# Fitting a helical minibinder to a VOC domain-containing protein

The surface this minibinder covers on its target, a VOC domain-containing protein, is a patch of largely hydrophobic strands bordered by loops and an acidic stretch of helix.

Target sequence: MSLELLGLDNVLLPVGDLAEAVDFYERAGFPLAFRLDEAGIAGLKVGTETPGVLLRQEDGLPHRPAGEWSPRLWIEVPDARKAAVELTSAGVVPGAPFSVSTGWTVELADPWGNILGFTDYLKRPSLARATATAGEHEPDREREPTAR

Starting binder: SKRELRRILRAFRAYVRRIEDEEVRERGRALAKEVESQIDALESDEDERYLLWGLLAAVREIKRRDRKKRQ

Structure prediction before any mutation:
Amino acid sequence: MSLELLGLDNVLLPVGDLAEAVDFYERAGFPLAFRLDEAGIAGLKVGTETPGVLLRQEDGLPHRPAGEWSPRLWIEVPDARKAAVELTSAGVVPGAPFSVSTGWTVELADPWGNILGFTDYLKRPSLARATATAGEHEPDREREPTAR
Amino acid sequence: SKRELRRILRAFRAYVRRIEDEEVRERGRALAKEVESQIDALESDEDERYLLWGLLAAVREIKRRDRKKRQ
């Protein structure tokens, strides 16, 4: 195998209605990067560098529940339980937060069954992204344990 | 940059004029207009980069529809 994987580019999420999807994801904390209705696509910002989510409208795709075996897109946040409270306040009802070995995770399904998770590293802070360097893979000599 | 966005947009418009299917051609024209209207509002290199990615993804979608209509 000689492939050199440089990083995650975009995750493509099919949605049935682009306007509805943009409203949902903005409420879920994703800033809009661009929206091109004539092409049926919108980009959402994840972190500080590049769009991590590309929404693509698929005509005829109905609302549907998430499948048991559907992939999950887990996105790091500073505090997943706080994120769950904020999502609920914005009218986007997540599942109950659950503990994992690195911290806490809360999952959310969009109306078309795409599953997102907001996960933190509060139980393993040395593995967490520094907020000023999120999305970069350059090594540092030393990480601040108490990133701002 | 805005210059690169405009260059790609010009090439895309030339491609769109050659699309045989009217529905796909009109969608391509509307897309070009939509992108053009967003270029002037860009105020940062970051936003220009995002729109560039969006334009390239959108061009791919129009070309896919064009190929599908030719089959």

The target's strands present A33, F34, L36 and I41, along with the basic K45 and R56, while its helix carries D37, E38 and A39. The binder meets them with helices 2 and 3. Residues below belong to the binder unless assigned to the target. Every structure and binding outcome here is computed, and none is measured.

## The strands and their borders

Do Q38->Y and E46->D compromise recognition of the target?

Result: Yes, predicted recognition falls far below that of the start. Y38 keeps glutamine's hydrogen bond to the backbone of target R35 and adds packing against target F34, R35 and L36. However, the shorter D46 loses a faint contact with target K45, and E61 loses its salt bridge to target R56. The extra packing apparently does not compensate.

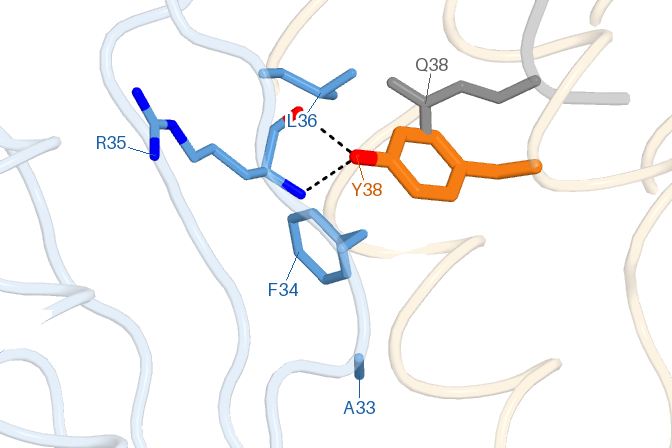
Q38->Y beside target F34, R35 and L36, with the old side chain gray, the new one orange and target residues blue. These views use one predicted model apiece and draw its polar contacts as dashes; the text goes by what most predictions agree on, which may be fewer bonds.

Is the mutant with A30->K and A58->W a gain or a loss for binding?

Result: Seemingly a large loss, as modelled. A30 originally rests against target E38, and A58 just grazes target L36, A39 and I41. The mutant cannot be placed reliably, so crowding by tryptophan is only a plausible explanation.

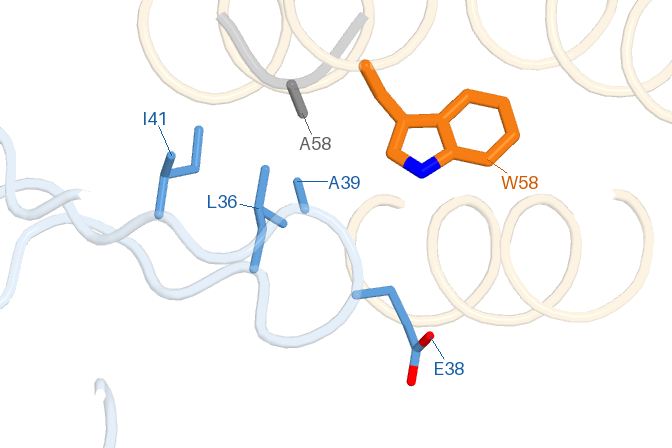
A58->W with target L36, E38, A39 and I41.

Would adopting Q38->K and Y50->N improve on the starting design?

Result: Yes, a predicted improvement. K38 trades the backbone hydrogen bond at target R35 for packing on target L36. N50 keeps tyrosine's contact with target A33 but releases target K45 and T50. Meanwhile, E46 replaces D47 as the salt-bridge partner of target K45, and W53 reaches target A33. Removing the ring may let its neighbours settle, though neither mutation is tested alone. Both carry forward in the best design so far.

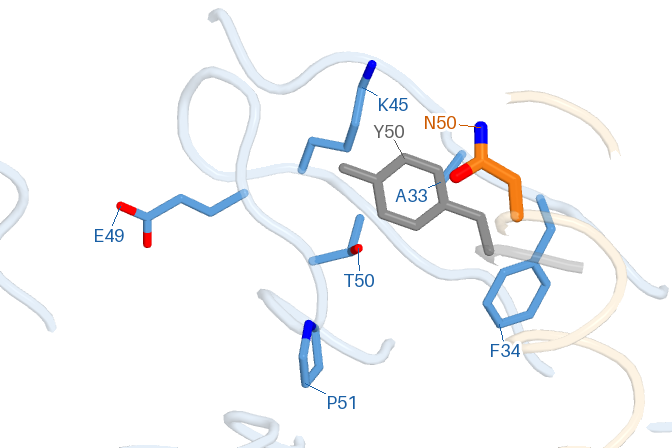
Y50->N near target A33, K45 and T50.

Would G54->I and R64->E hurt how this binder sticks to the target?

Result: Yes, they are predicted to hurt badly. R64 lies near the like-charged target R56, so reversing its charge looks attractive, yet no dependable bound arrangement emerges. G54 skims target F34 and L36, where a branched side chain may not fit.

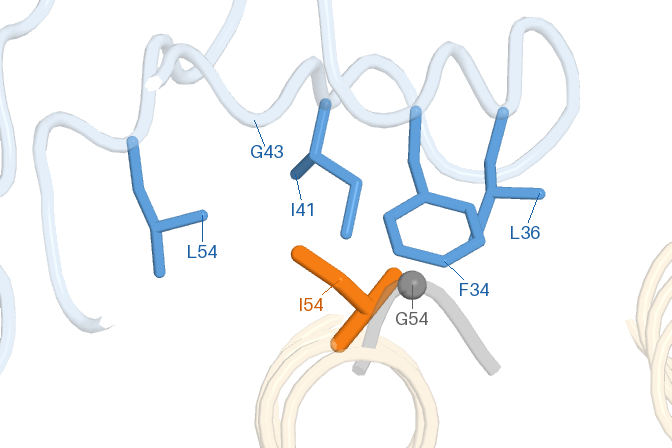
G54->I facing target F34, L36 and I41.

Do A30->Y and W53->M make this a better or a worse binder?

Result: A much worse binder, by prediction. Y30 retains alanine's contact with target E38, although R27 loses its own. W53 hydrogen-bonds to target N10 and lies against target A33, F34, G43, T50, P51 and G52, whereas methionine merely brushes target F34. A flexible chain probably cannot replace the broad indole ring and its hydrogen-bond donor.

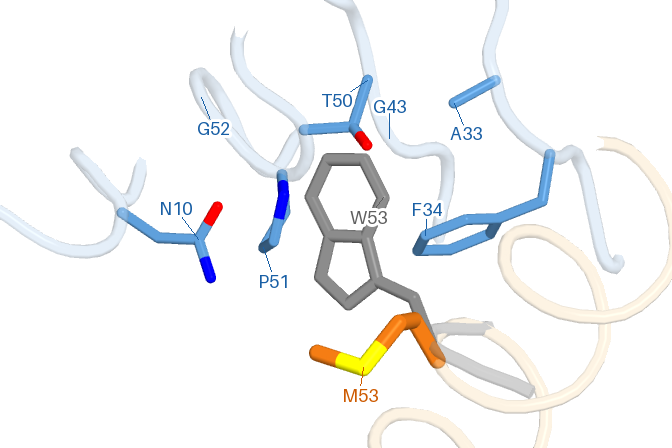
W53->M among target N10, A33, F34 and P51.

## Around the acidic helix and the neighbouring strands

Do R27->K and E61->M compromise recognition?

Result: Yes, computed recognition is compromised. Arginine packs against target E38, which the shorter lysine hardly reaches, and L31 loses that contact too. M61 touches target A39 in place of target I41 and R56. Removing an acid beside that arginine may contribute.

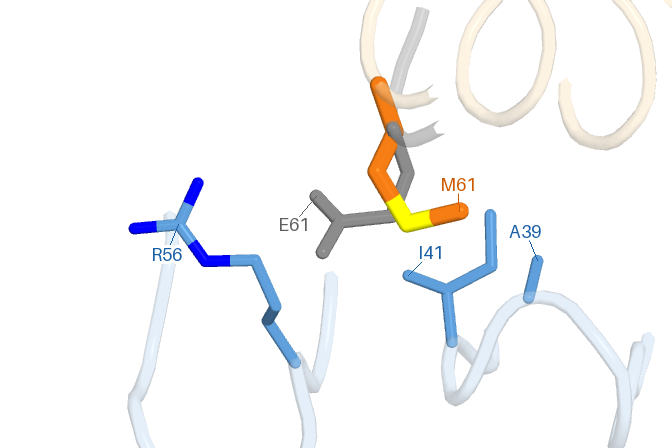
E61->M with target A39, I41 and R56.

Is combining R27->Y with E34->F a gain or a loss?

Result: A large predicted loss. F34 of the mutant still meets target L36, but its ring cannot make glutamate's hydrogen bonds to the backbone of target D37 and E38. Y27 only grazes target E38, and A30, V35 and K38 lose packing, suggesting that helix 2 loosens despite new contacts along helix 3.

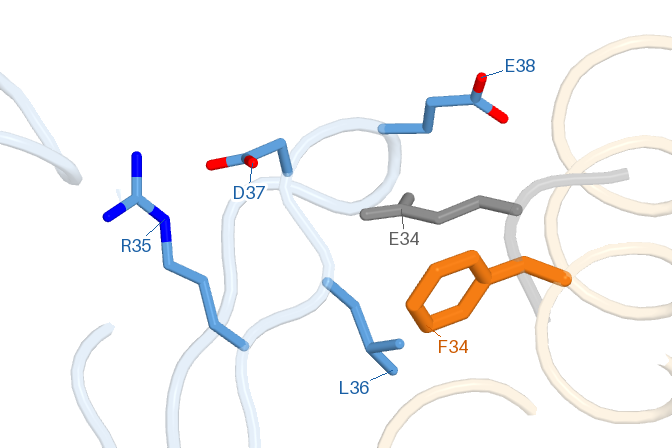
E34->F beside target L36, D37 and E38.

Would swapping the best design so far for the mutant with N50->R and G54->R improve matters?

Result: No, a major setback is expected. N50 sits against target A33 and G54 lies close to target F34 and L36, but with the arginines no convincing complex is found. Long, charged side chains probably suit this close hydrophobic approach poorly.

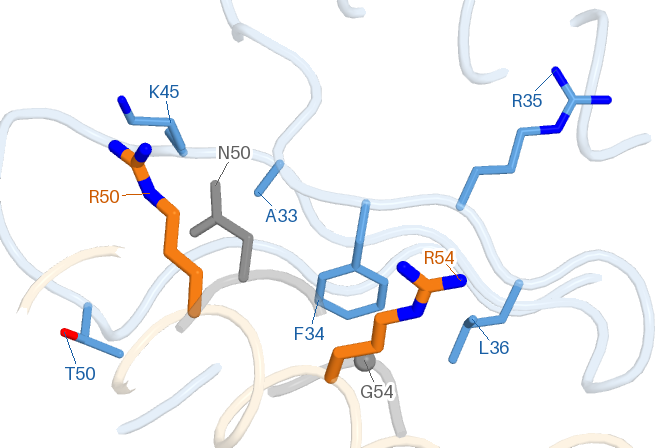
N50->R and G54->R over target A33, F34 and L36.

Would L31->I and K38->M hurt the binder's hold?

Result: No, the prediction shows no real effect. I31 keeps target E38 and A39 but loses target L36, and R27 slips off target E38. M38 packs against target L36 as lysine does, suggesting that the nonpolar stem matters more here than the charge. Neither mutation is kept.

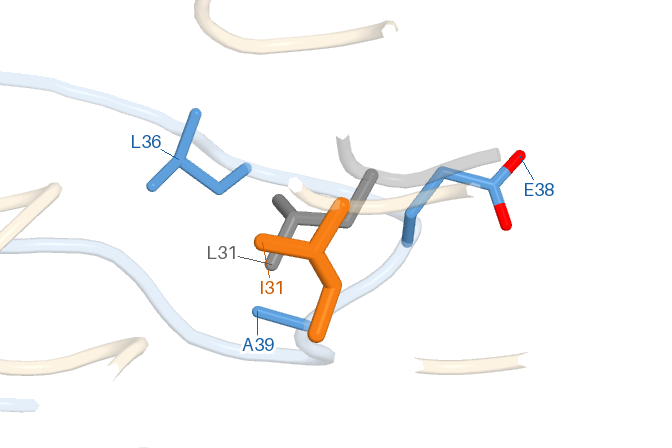
L31->I against target L36, E38 and A39.

Do A30->L and L56->K yield a better or a worse binder?

Result: A better binder, as computed. L30 contacts target E38 as alanine does, perhaps covering more of its side chain, while E34 stops packing there. Position 56 has no lasting target contact before or after, so the contacts leave the gain unexplained. Both mutations join the best design so far.

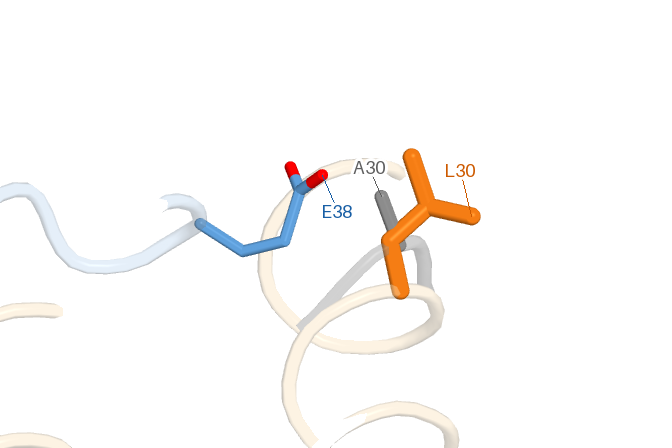
A30->L next to target E38.

Do L31->R and A58->Y compromise recognition?

Result: Yes, predicted recognition suffers severely. L31 touches target L36, E38 and A39, while arginine keeps only target L36. Y58 now covers that same patch, as R27 and L30 lose their contacts with target E38. The tyrosine may be displacing helix 2, and arginine may be a poor substitute for leucine's hydrophobic packing.

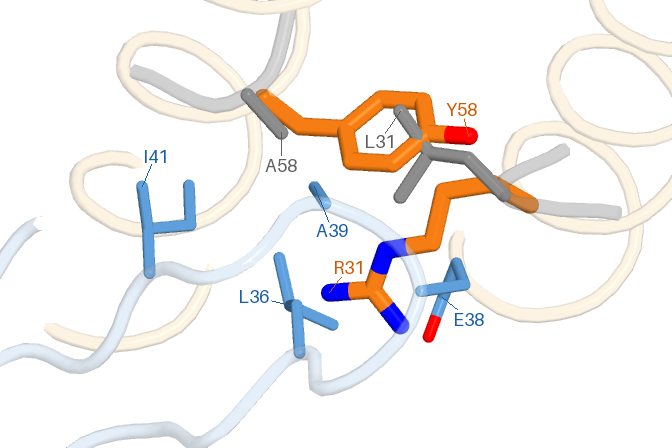
A58->Y and L31->R around target L36, E38 and A39.

## The charged rim

Is the mutant with E46->D and E61->Y a gain or a loss?

Result: Seemingly a heavy loss in modelled binding. E46 forms a salt bridge with target K45, and E61 with target R56. Both disappear: aspartate keeps the charge but appears too short, and the neutral tyrosine lies against target A39 instead.

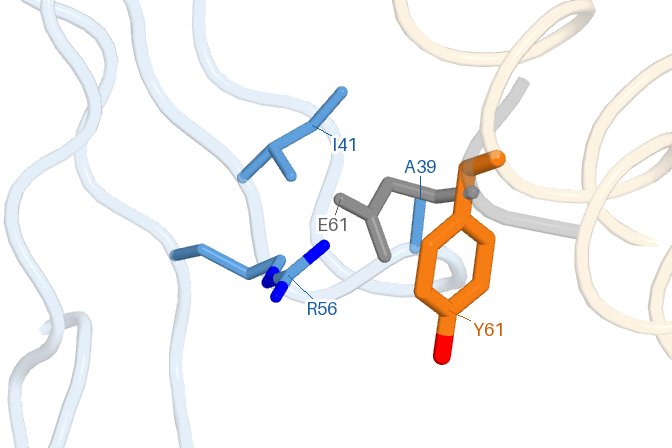
E61->Y near target A39, I41 and R56.

Would adding E34->H and R60->H improve the best design so far?

Result: No, it is predicted to be a lateral change, and neither is kept. H34 gives up the backbone hydrogen bonds but still packs against target L36, hydrogen-bonds to target E38 and removes a negative charge near target D37. This may offset lost packing by L30, L31 and K38, and the loss of R60's salt bridge to target D9.

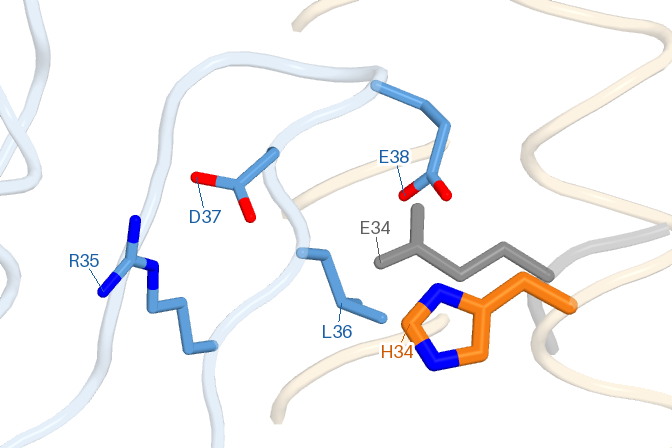
E34->H beside target L36, D37 and E38.

## Helix 3 against the hydrophobic strands

Would G54->V and R64->M hurt how the binder sticks?

Result: Yes, they are expected to hurt greatly. Valine presses on target F34 and L36, which glycine only skims. K38, L42 and N50 also gain contact with target F34, but W53 loses it, and M64 largely withdraws from target R56. Added bulk at position 54 may shift how the binder sits.

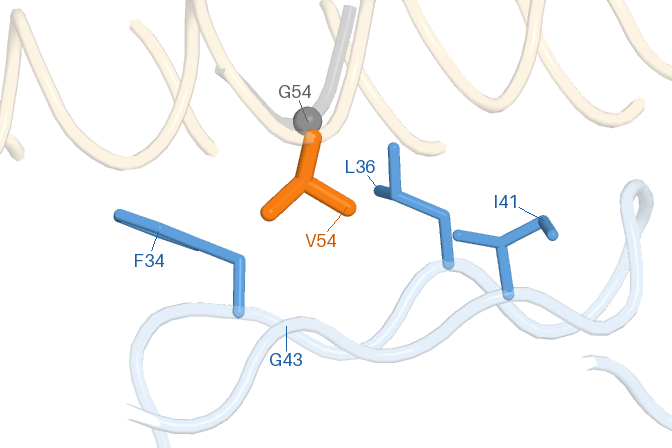
G54->V facing target F34, L36 and I41.

Do A57->V and A58->L make a better or a worse binder?

Result: A worse binder, by prediction. V57 adds target I41 to its contact with target L54, and L58 turns a light touch on target L36, A39 and I41 into packing. Although E34 gains contacts, L30 loses target E38 and L31 loses target L36, so helix 3 may again be competing with helix 2.

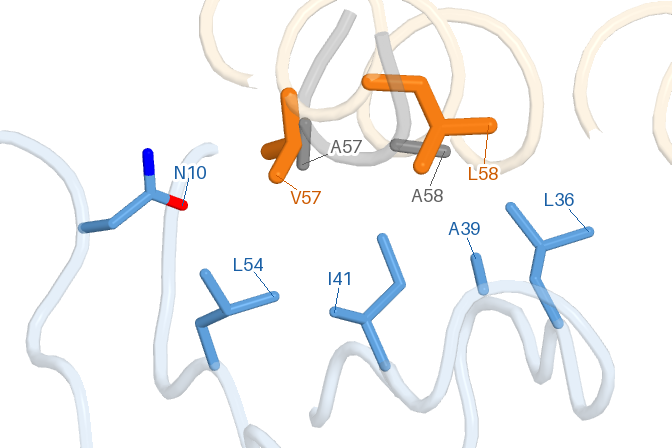
A58->L and A57->V with target L36, A39, I41 and L54.

Do W53->N and R60->L compromise recognition?

Result: Yes, computed recognition is badly compromised. The mutations remove the ring that spans the target's strands and loop, along with the charge paired with target D9, and no trustworthy placement remains. Since the mutant containing R60->H tolerates losing that salt bridge, the missing tryptophan is the likelier cause.

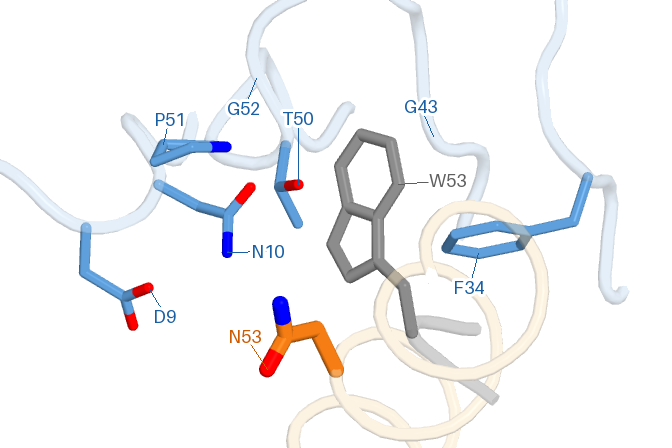
W53->N among target N10, F34, G43 and P51.

## The whole interface

The best design overall carries A30->L, Q38->K, Y50->N and L56->K. It is predicted to bind far better than the start, with a confidently modelled interface.

Final binder: SKRELRRILRAFRAYVRRIEDEEVRERGRLLAKEVESKIDALESDEDERNLLWGLKAAVREIKRRDRKKRQ

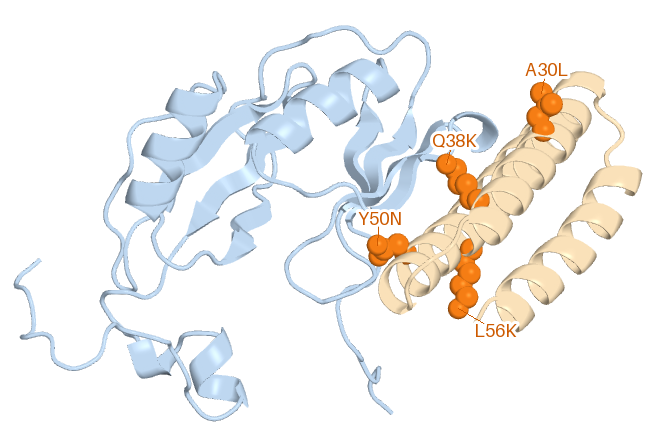
The final complex, with the target pale blue, the binder pale orange and side chains that differ from the start as orange spheres.

Because the mutations come in pairs, preferences at single positions are inferences. On helix 3, the predictions favor tryptophan at 53, spread over the target's strands and loop and hydrogen-bonded to target N10. They also favor glutamates at 46 and 61 to reach target K45 and R56, and a modest side chain such as asparagine at 50.

On helix 2, they favor arginine at 27 and aliphatic residues at 30, 31 and 35, covering target L36, E38 and A39 between them. Position 34 appears to need a hydrogen-bonding side chain, and position 38 a long, flexible one such as lysine or methionine.

Above all, the predictions argue against replacing W53 or enlarging G54 and A58. Every mutant that does so is predicted to bind less well, even when the larger residue gains contacts of its own.